The binder, a nanobody, covered a largely helical patch on a cysteine methyltransferase from the Microgenomates group, where aromatic and aliphatic side chains lay among basic ones. All structures and binding outcomes described here were predicted by computation, and none was measured.

Target sequence: MDKSGCPRYHSKRNEFFRQVYRVVTQIPRGKVITYGAVAKALGTRNSRLVGWALHGNKNLKVPCHRVVFKDGGLAPHYVFGGEKEQRKRLEKEGIKFIDGKVDLKKYSWQPDQSRS

Starting binder: QVQLVESGGGLVQAGGSLRLSCAASGRTFSIDIMGWYRQAPGKQRELVAAIIDDEFTEYGDFVKGRFTISRGNAKNTVYLQMNSLSVEDTAVYYCAAGRLPLSGRLNLAPSAMDYWGQGTQVTVSS

Predicted complex (target, then binder):
Amino acid sequence: MDKSGCPRYHSKRNEFFRQVYRVVTQIPRGKVITYGAVAKALGTRNSRLVGWALHGNKNLKVPCHRVVFKDGGLAPHYVFGGEKEQRKRLEKEGIKFIDGKVDLKKYSWQPDQSRS
Amino acid sequence: QVQLVESGGGLVQAGGSLRLSCAASGRTFSIDIMGWYRQAPGKQRELVAAIIDDEFTEYGDFVKGRFTISRGNAKNTVYLQMNSLSVEDTAVYYCAAGRLPLSGRLNLAPSAMDYWGQGTQVTVSS
Repeated sequence: MDKSGCPRYHSKRNEFFRQVYRVVTQIPRGKVITYGAVAKALGTRNSRLVGWALHGNKNLKVPCHRVVFKDGGLAPHYVFGGEKEQRKRLEKEGIKFIDGKVDLKKYSWQPDQSRS
Repeated sequence: QVQLVESGGGLVQAGGSLRLSCAASGRTFSIDIMGWYRQAPGKQRELVAAIIDDEFTEYGDFVKGRFTISRGNAKNTVYLQMNSLSVEDTAVYYCAAGRLPLSGRLNLAPSAMDYWGQGTQVTVSS
């Protein structure tokens, strides 16, 4: 049951969120992906839907800290402690920052599209 | 900028139905969210229904399946089908529009909406 007592209204949303988490779980330690690239892997052009899904994540095993903005910037509202915590987690994985941003040419990762 | 124009309000007997419509015009490419809010006298404006990315819907708890938000065949038009109306549904109903944040929580509070219509009165008589 959702908070409205009507789980059918949220089943499409919940399935989309699960798809986002499934993609994000594939990101290797020490690599990042953009919100836009996750959206593309799921067949949408609206990267803000990915942001919505990641903010709803309560599972620490989903590495949502590895999702960054198009310019390599971090999320001010990263769900487990904001931009500062996201940076800390990426630094523990060996990622270096230049002017507060991740170098996407060095650390970018793309999901394998050959079969899923 | 975006302009929102509501229509379809009026007087209806309890148990009856109304269908509200809202047409958006202007620079609508920046809108991810369209929704309906209502304000009864002496009460705060509250969410009735929203549609996100023309696909995902959210409803206020009081709706309990009585109202349905949908998009029209014309892009940038949304409808609110209101069934089983009661006197407690009497309010000014406002169309609103906004955008999802780049990251962060979906926020459907009135303060998070960027554009508002003029409102349309719905009056339910007993």

Residues are numbered sequentially along each chain, not by an antibody scheme.

The first candidate, P101Y+S103W+G104N, altered CDR3. Binder S103 had rested against target Y35 and F69, while P101 grazed target R48 and G104 grazed target G51, W52, H55 and H77. Predicted affinity fell far below that of the starting design, which remained the running best. No reliable pose emerged, possibly because the larger side chains could not fit so close to the target.

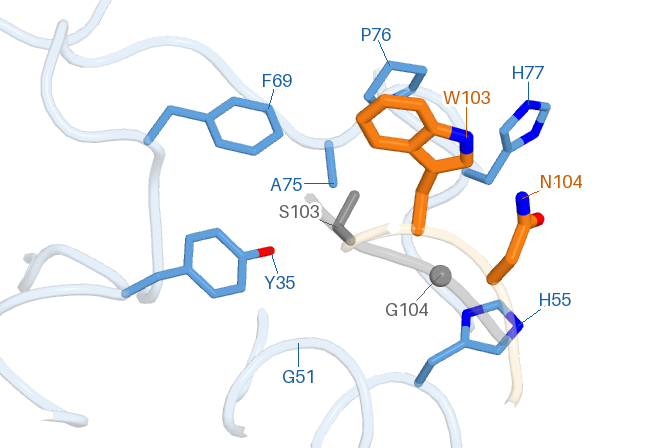
S103W and G104N near target Y35, H55 and F69, with old side chains in gray, new ones in orange and target residues in blue. These views use one predicted model apiece and draw its polar contacts as dashes; the text follows the consensus of the predictions, so the two can differ.

L102P replaced a CDR3 leucine that lay against target R48 and F69. This form was predicted to grip the target more tightly and became the running best. Proline kept both contacts, so the gain may have come from its ring restricting the loop to a suitable shape.

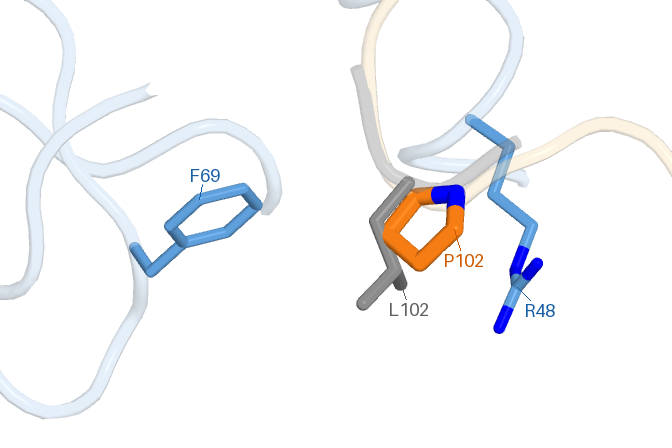
L102P beside target R48 and F69.

I31T changed a CDR1 residue with no persistent target contact. Versus the running best, it was predicted to bind far worse and was dropped. The binder could no longer be placed with confidence, a result the contacts did not explain.

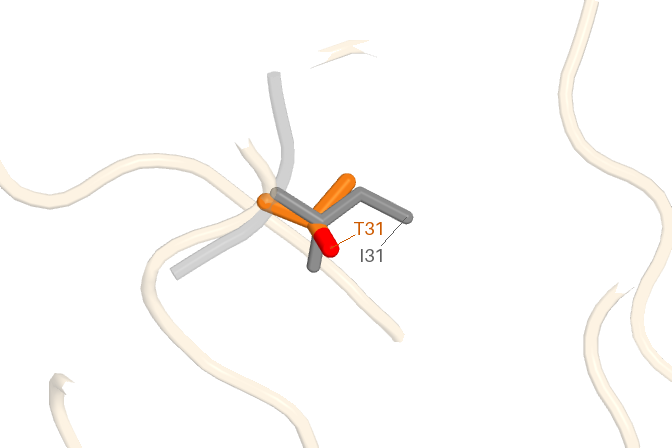
I31T laid onto the earlier design's pose, with no target residue near enough to draw.

In F29S+Y59P+R105N, only the CDR3 arginine had been in steady contact, against target H55; F29 lay in CDR1 and Y59 in CDR2. Computed affinity improved, and all three mutations were carried forward. N105 still met target H55, while S29 and P59 made no lasting contact. Removing a positive charge near a basic surface may have helped, but no mutation was tested alone.

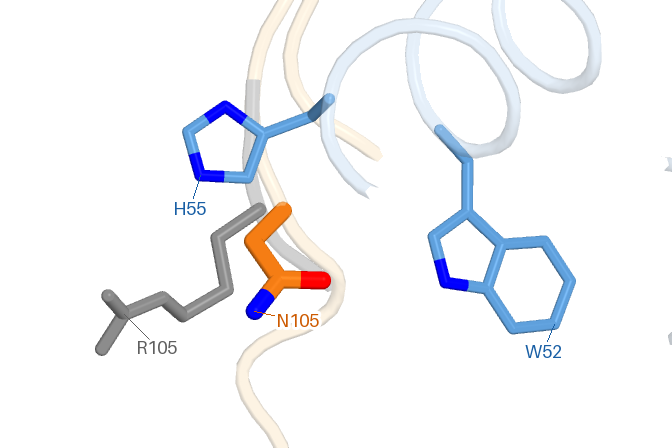
R105N with target W52 and H55.

F56L+S103G+L106E changed three contacting residues. F56 in CDR2 had nestled among target K12, R13, F16, L49 and W52, while S103 met target Y35 and F69, and L106 in CDR3 met target W52. This form was predicted to grip far less tightly and was discarded. It had no dependable pose, perhaps because losing the phenyl ring and placing a charge beside the tryptophan weakened the hydrophobic packing.

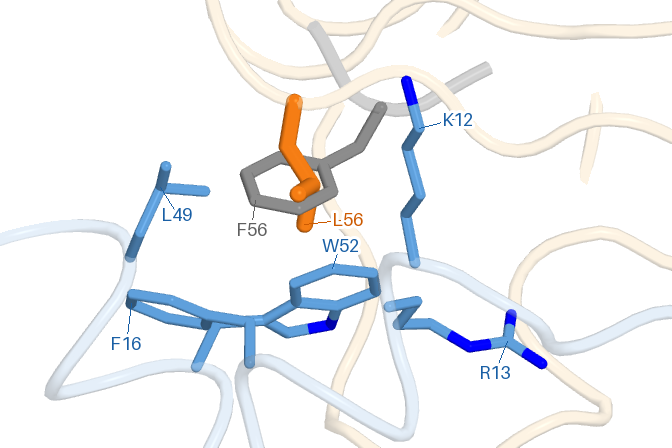
F56L among target K12, R13, F16, L49 and W52.

R99Y+P102Y+G104I lay wholly in CDR3. R99 had pressed against target R48 despite their like charges, P102 touched target R48 and F69, and G104 skimmed the surface around target W52. Modelled binding was far worse than for the running best, which was retained. No convincing pose was found; crowding from the larger residues at 102 and 104 may have outweighed any relief of repulsion.

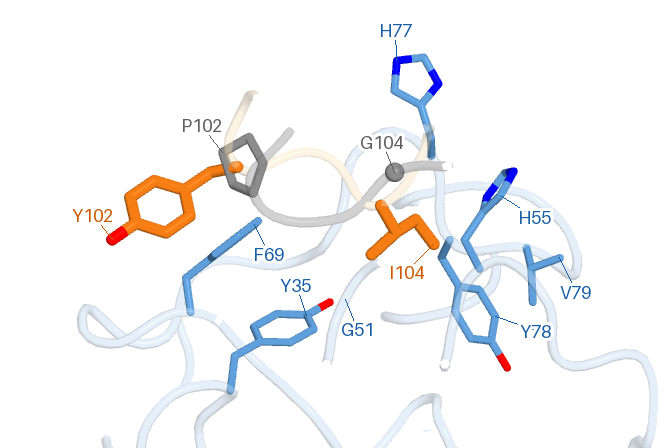
G104I and P102Y near target Y35, G51, H55 and F69.

S103G alone removed the small polar side chain that sat against target Y35 and F69. Predicted affinity diminished sharply, leaving the running best unchanged. Glycine only brushed target Y35, G51, H55 and F69, and binder R99 lost its packing against target R48. In this sequence background, the loop may have become less well seated.

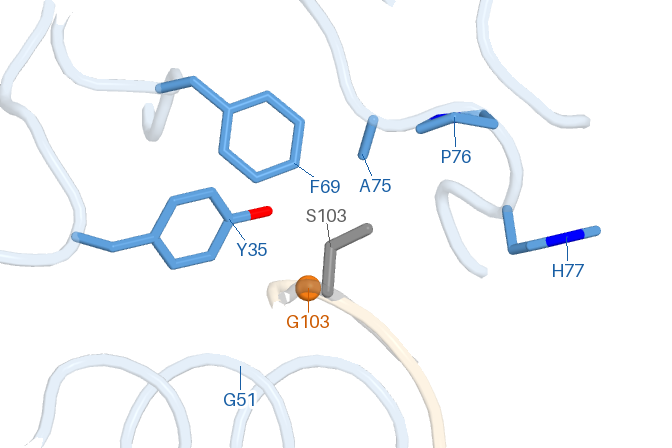
S103G with target Y35, G51 and F69.

E55Q neutralized a CDR2 glutamate that leaned on target K12. This form was expected to grip about as tightly as the running best and was not adopted. Glutamine preserved the contact, suggesting that the negative charge contributed little here.

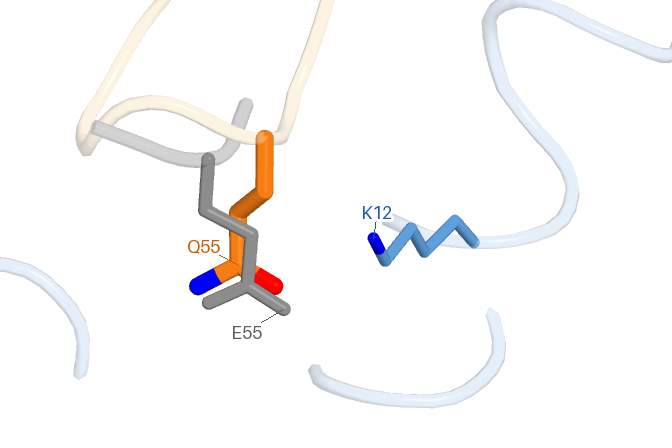
E55Q beside target K12.

T28I+I31T+S103G combined mutations at two CDR1 positions lacking steady contacts with removal of the serine against target Y35 and F69. Versus the running best, it was predicted to bind better, and all three mutations were kept. I28 and T31 stayed out of contact and G103 touched the target only lightly, but binder G104 gained a backbone-to-backbone hydrogen bond with target W52. That bond may account for the gain. I31T and S103G had each been strongly unfavorable alone, so their effects apparently depended on the surrounding sequence, although the role of T28I was not isolated.

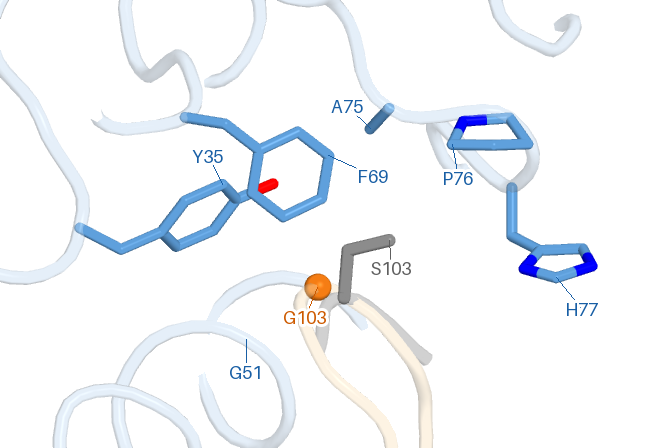
S103G near target Y35, G51, F69 and H77.

L100Y+P101E+G104S returned to CDR3. L100 had made a backbone hydrogen bond to target R48 and lain against target R48, L49 and W52; P101 grazed the same arginine, and G104 held the new bond to target W52. Computed affinity dropped steeply, and the candidate was set aside. It yielded no trustworthy pose, plausibly because added bulk at 100 and 104 disturbed both backbone bonds.

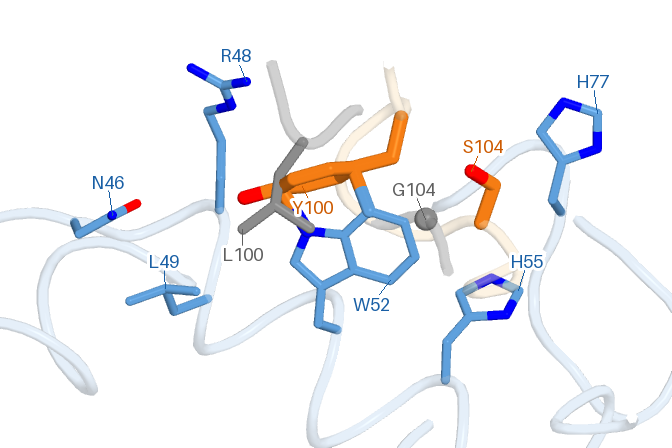
L100Y and G104S with target R48, L49, W52 and H55.

I52V+F56M+G104W altered binder residues surrounding target W52. I52 in CDR2 had rested on it, F56 lay between it and target K12, R13, F16 and L49, and G104 bonded to its backbone. This form was predicted to hold the target far less tightly and was rejected. Its placement was uncertain. Reduced packing in CDR2, a clash from the new tryptophan, or both could have been responsible.

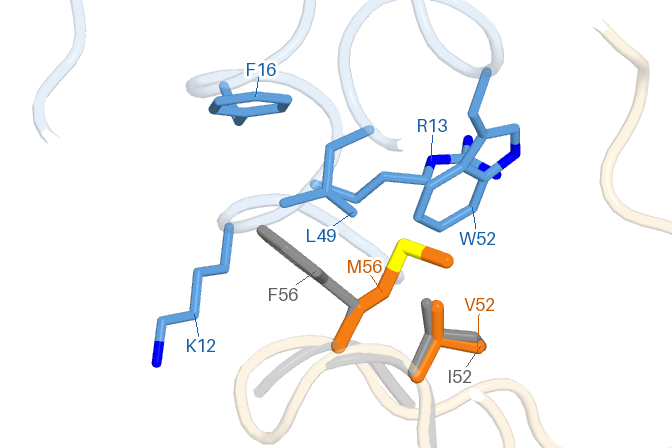
F56M and I52V laid onto the earlier design's pose, near target F16, L49 and W52.

I28T+P102E+N105R changed the noncontacting I28, the proline against target R48 and the asparagine against target H55. Predicted binding was far worse than for the running best, which stood. E102 nevertheless formed a salt bridge with target R48 and touched target F69, R105 met target H55, and T28 remained out of contact. These contacts did not explain the loss, which may reflect giving up the proline's rigidity or either of the two reversions.

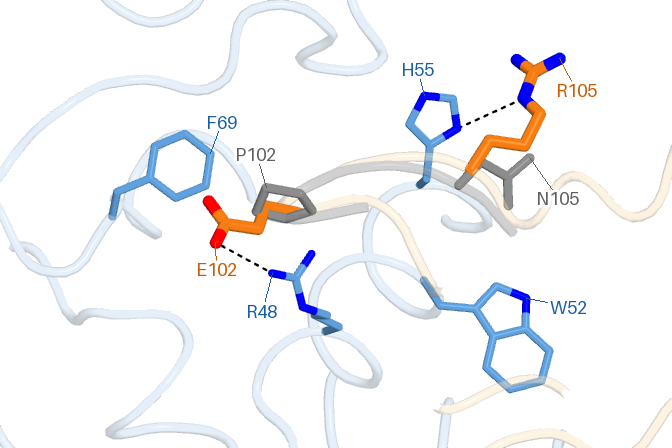
P102E and N105R with target R48, W52, H55 and F69.

In D32L+P59T+N105Y, the CDR1 aspartate had been hydrogen-bonded to target N46, P59 had brushed target H10, and N105 had met target H55. Modelled affinity was greatly diminished, and the mutations were not kept. L32 lost the hydrogen bond and lay against target R48, on which binder R99 no longer rested. Y105 retained the histidine contact, and T59 had no stable partner. The lost polar bond was a plausible cause, though it was not tested separately.

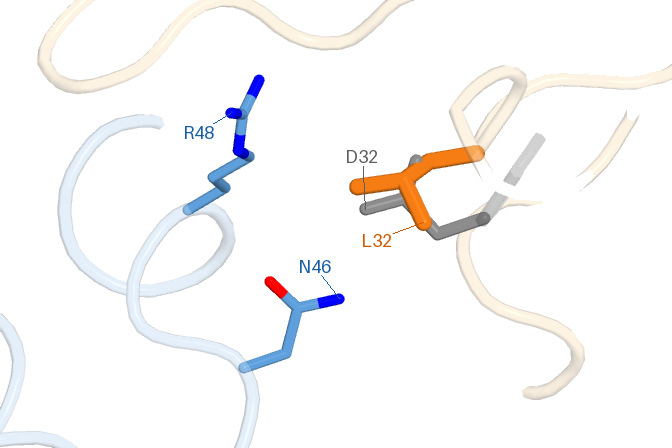
D32L beside target N46 and R48.

D53L+P59Y+N105D replaced a CDR2 aspartate that hydrogen-bonded to target N46 and touched target L49, along with the residues next to target H10 and H55. This form was computed to grip much more weakly and was abandoned. No pose could be assigned reliably. A leucine side chain cannot form that hydrogen bond, which may have contributed alongside the other mutations.

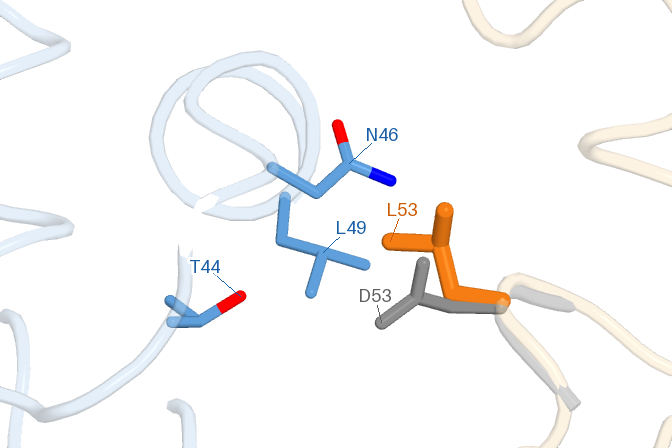
D53L laid onto the earlier design's pose, near target T44, N46 and L49.

R99D+L100E+P101Q rewrote the CDR3 stretch along target R48, including the leucine that also reached target L49 and W52. Versus the running best, it was predicted to bind far worse and was not retained. The complex had no well-defined pose. Although acidic residues might complement the arginine, glutamate at 100 probably suited its hydrophobic neighbors poorly.

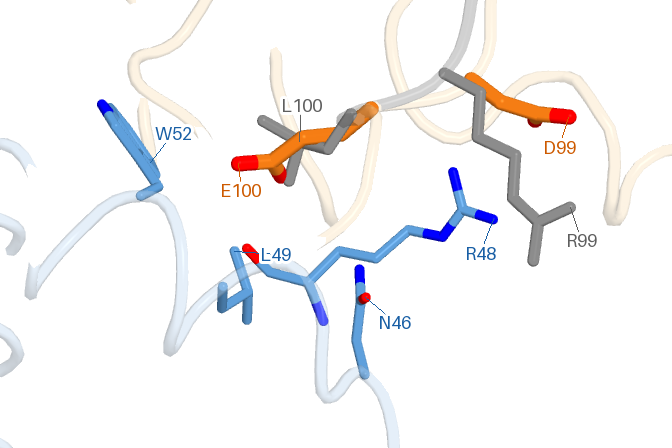
L100E and R99D laid onto the earlier design's pose, near target R48, L49 and W52.

The best design overall carried T28I+F29S+I31T+Y59P+L102P+S103G+R105N. Its interface was confidently modelled, and it was predicted to bind far better than the starting design.

Final binder: QVQLVESGGGLVQAGGSLRLSCAASGRISSTDIMGWYRQAPGKQRELVAAIIDDEFTEPGDFVKGRFTISRGNAKNTVYLQMNSLSVEDTAVYYCAAGRLPPGGNLNLAPSAMDYWGQGTQVTVSS

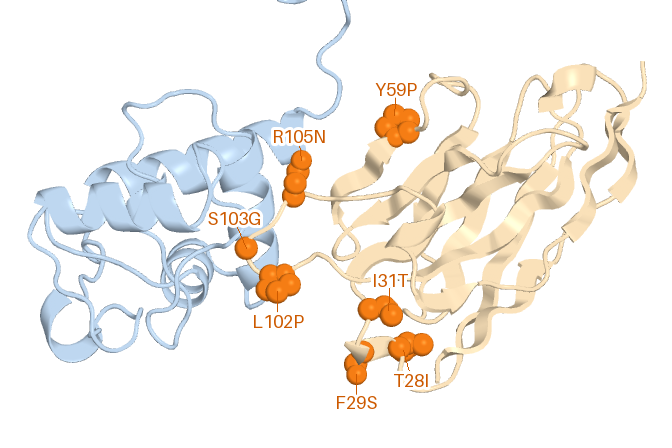
The final complex, with the target in pale blue, the binder in pale orange and side chains differing from the start as orange spheres.

Overall, the predictions favored hydrophobic binder residues I52, F56, L100 and L106 around target W52, bordered by polar partners: D32 and D53 for target N46, E58 for target H10 and R13, and glutamate or glutamine at 55 for target K12. In CDR3 they favored proline at 102, backbone hydrogen bonds from L100 and G104, and asparagine at 105 against target H55. Glycine at 103 was favored only together with the CDR1 mutations.

The predictions disfavored candidates that added any of the tested side chains at 104, put charge at 100 or 106, replaced the aromatic ring at 56, or exchanged either aspartate for leucine. Candidates with acidic residues beside target R48 also fared poorly, even when a salt bridge formed. Most of these preferences were inferred from combined mutations or modelled contacts, and only L102P improved predicted binding on its own.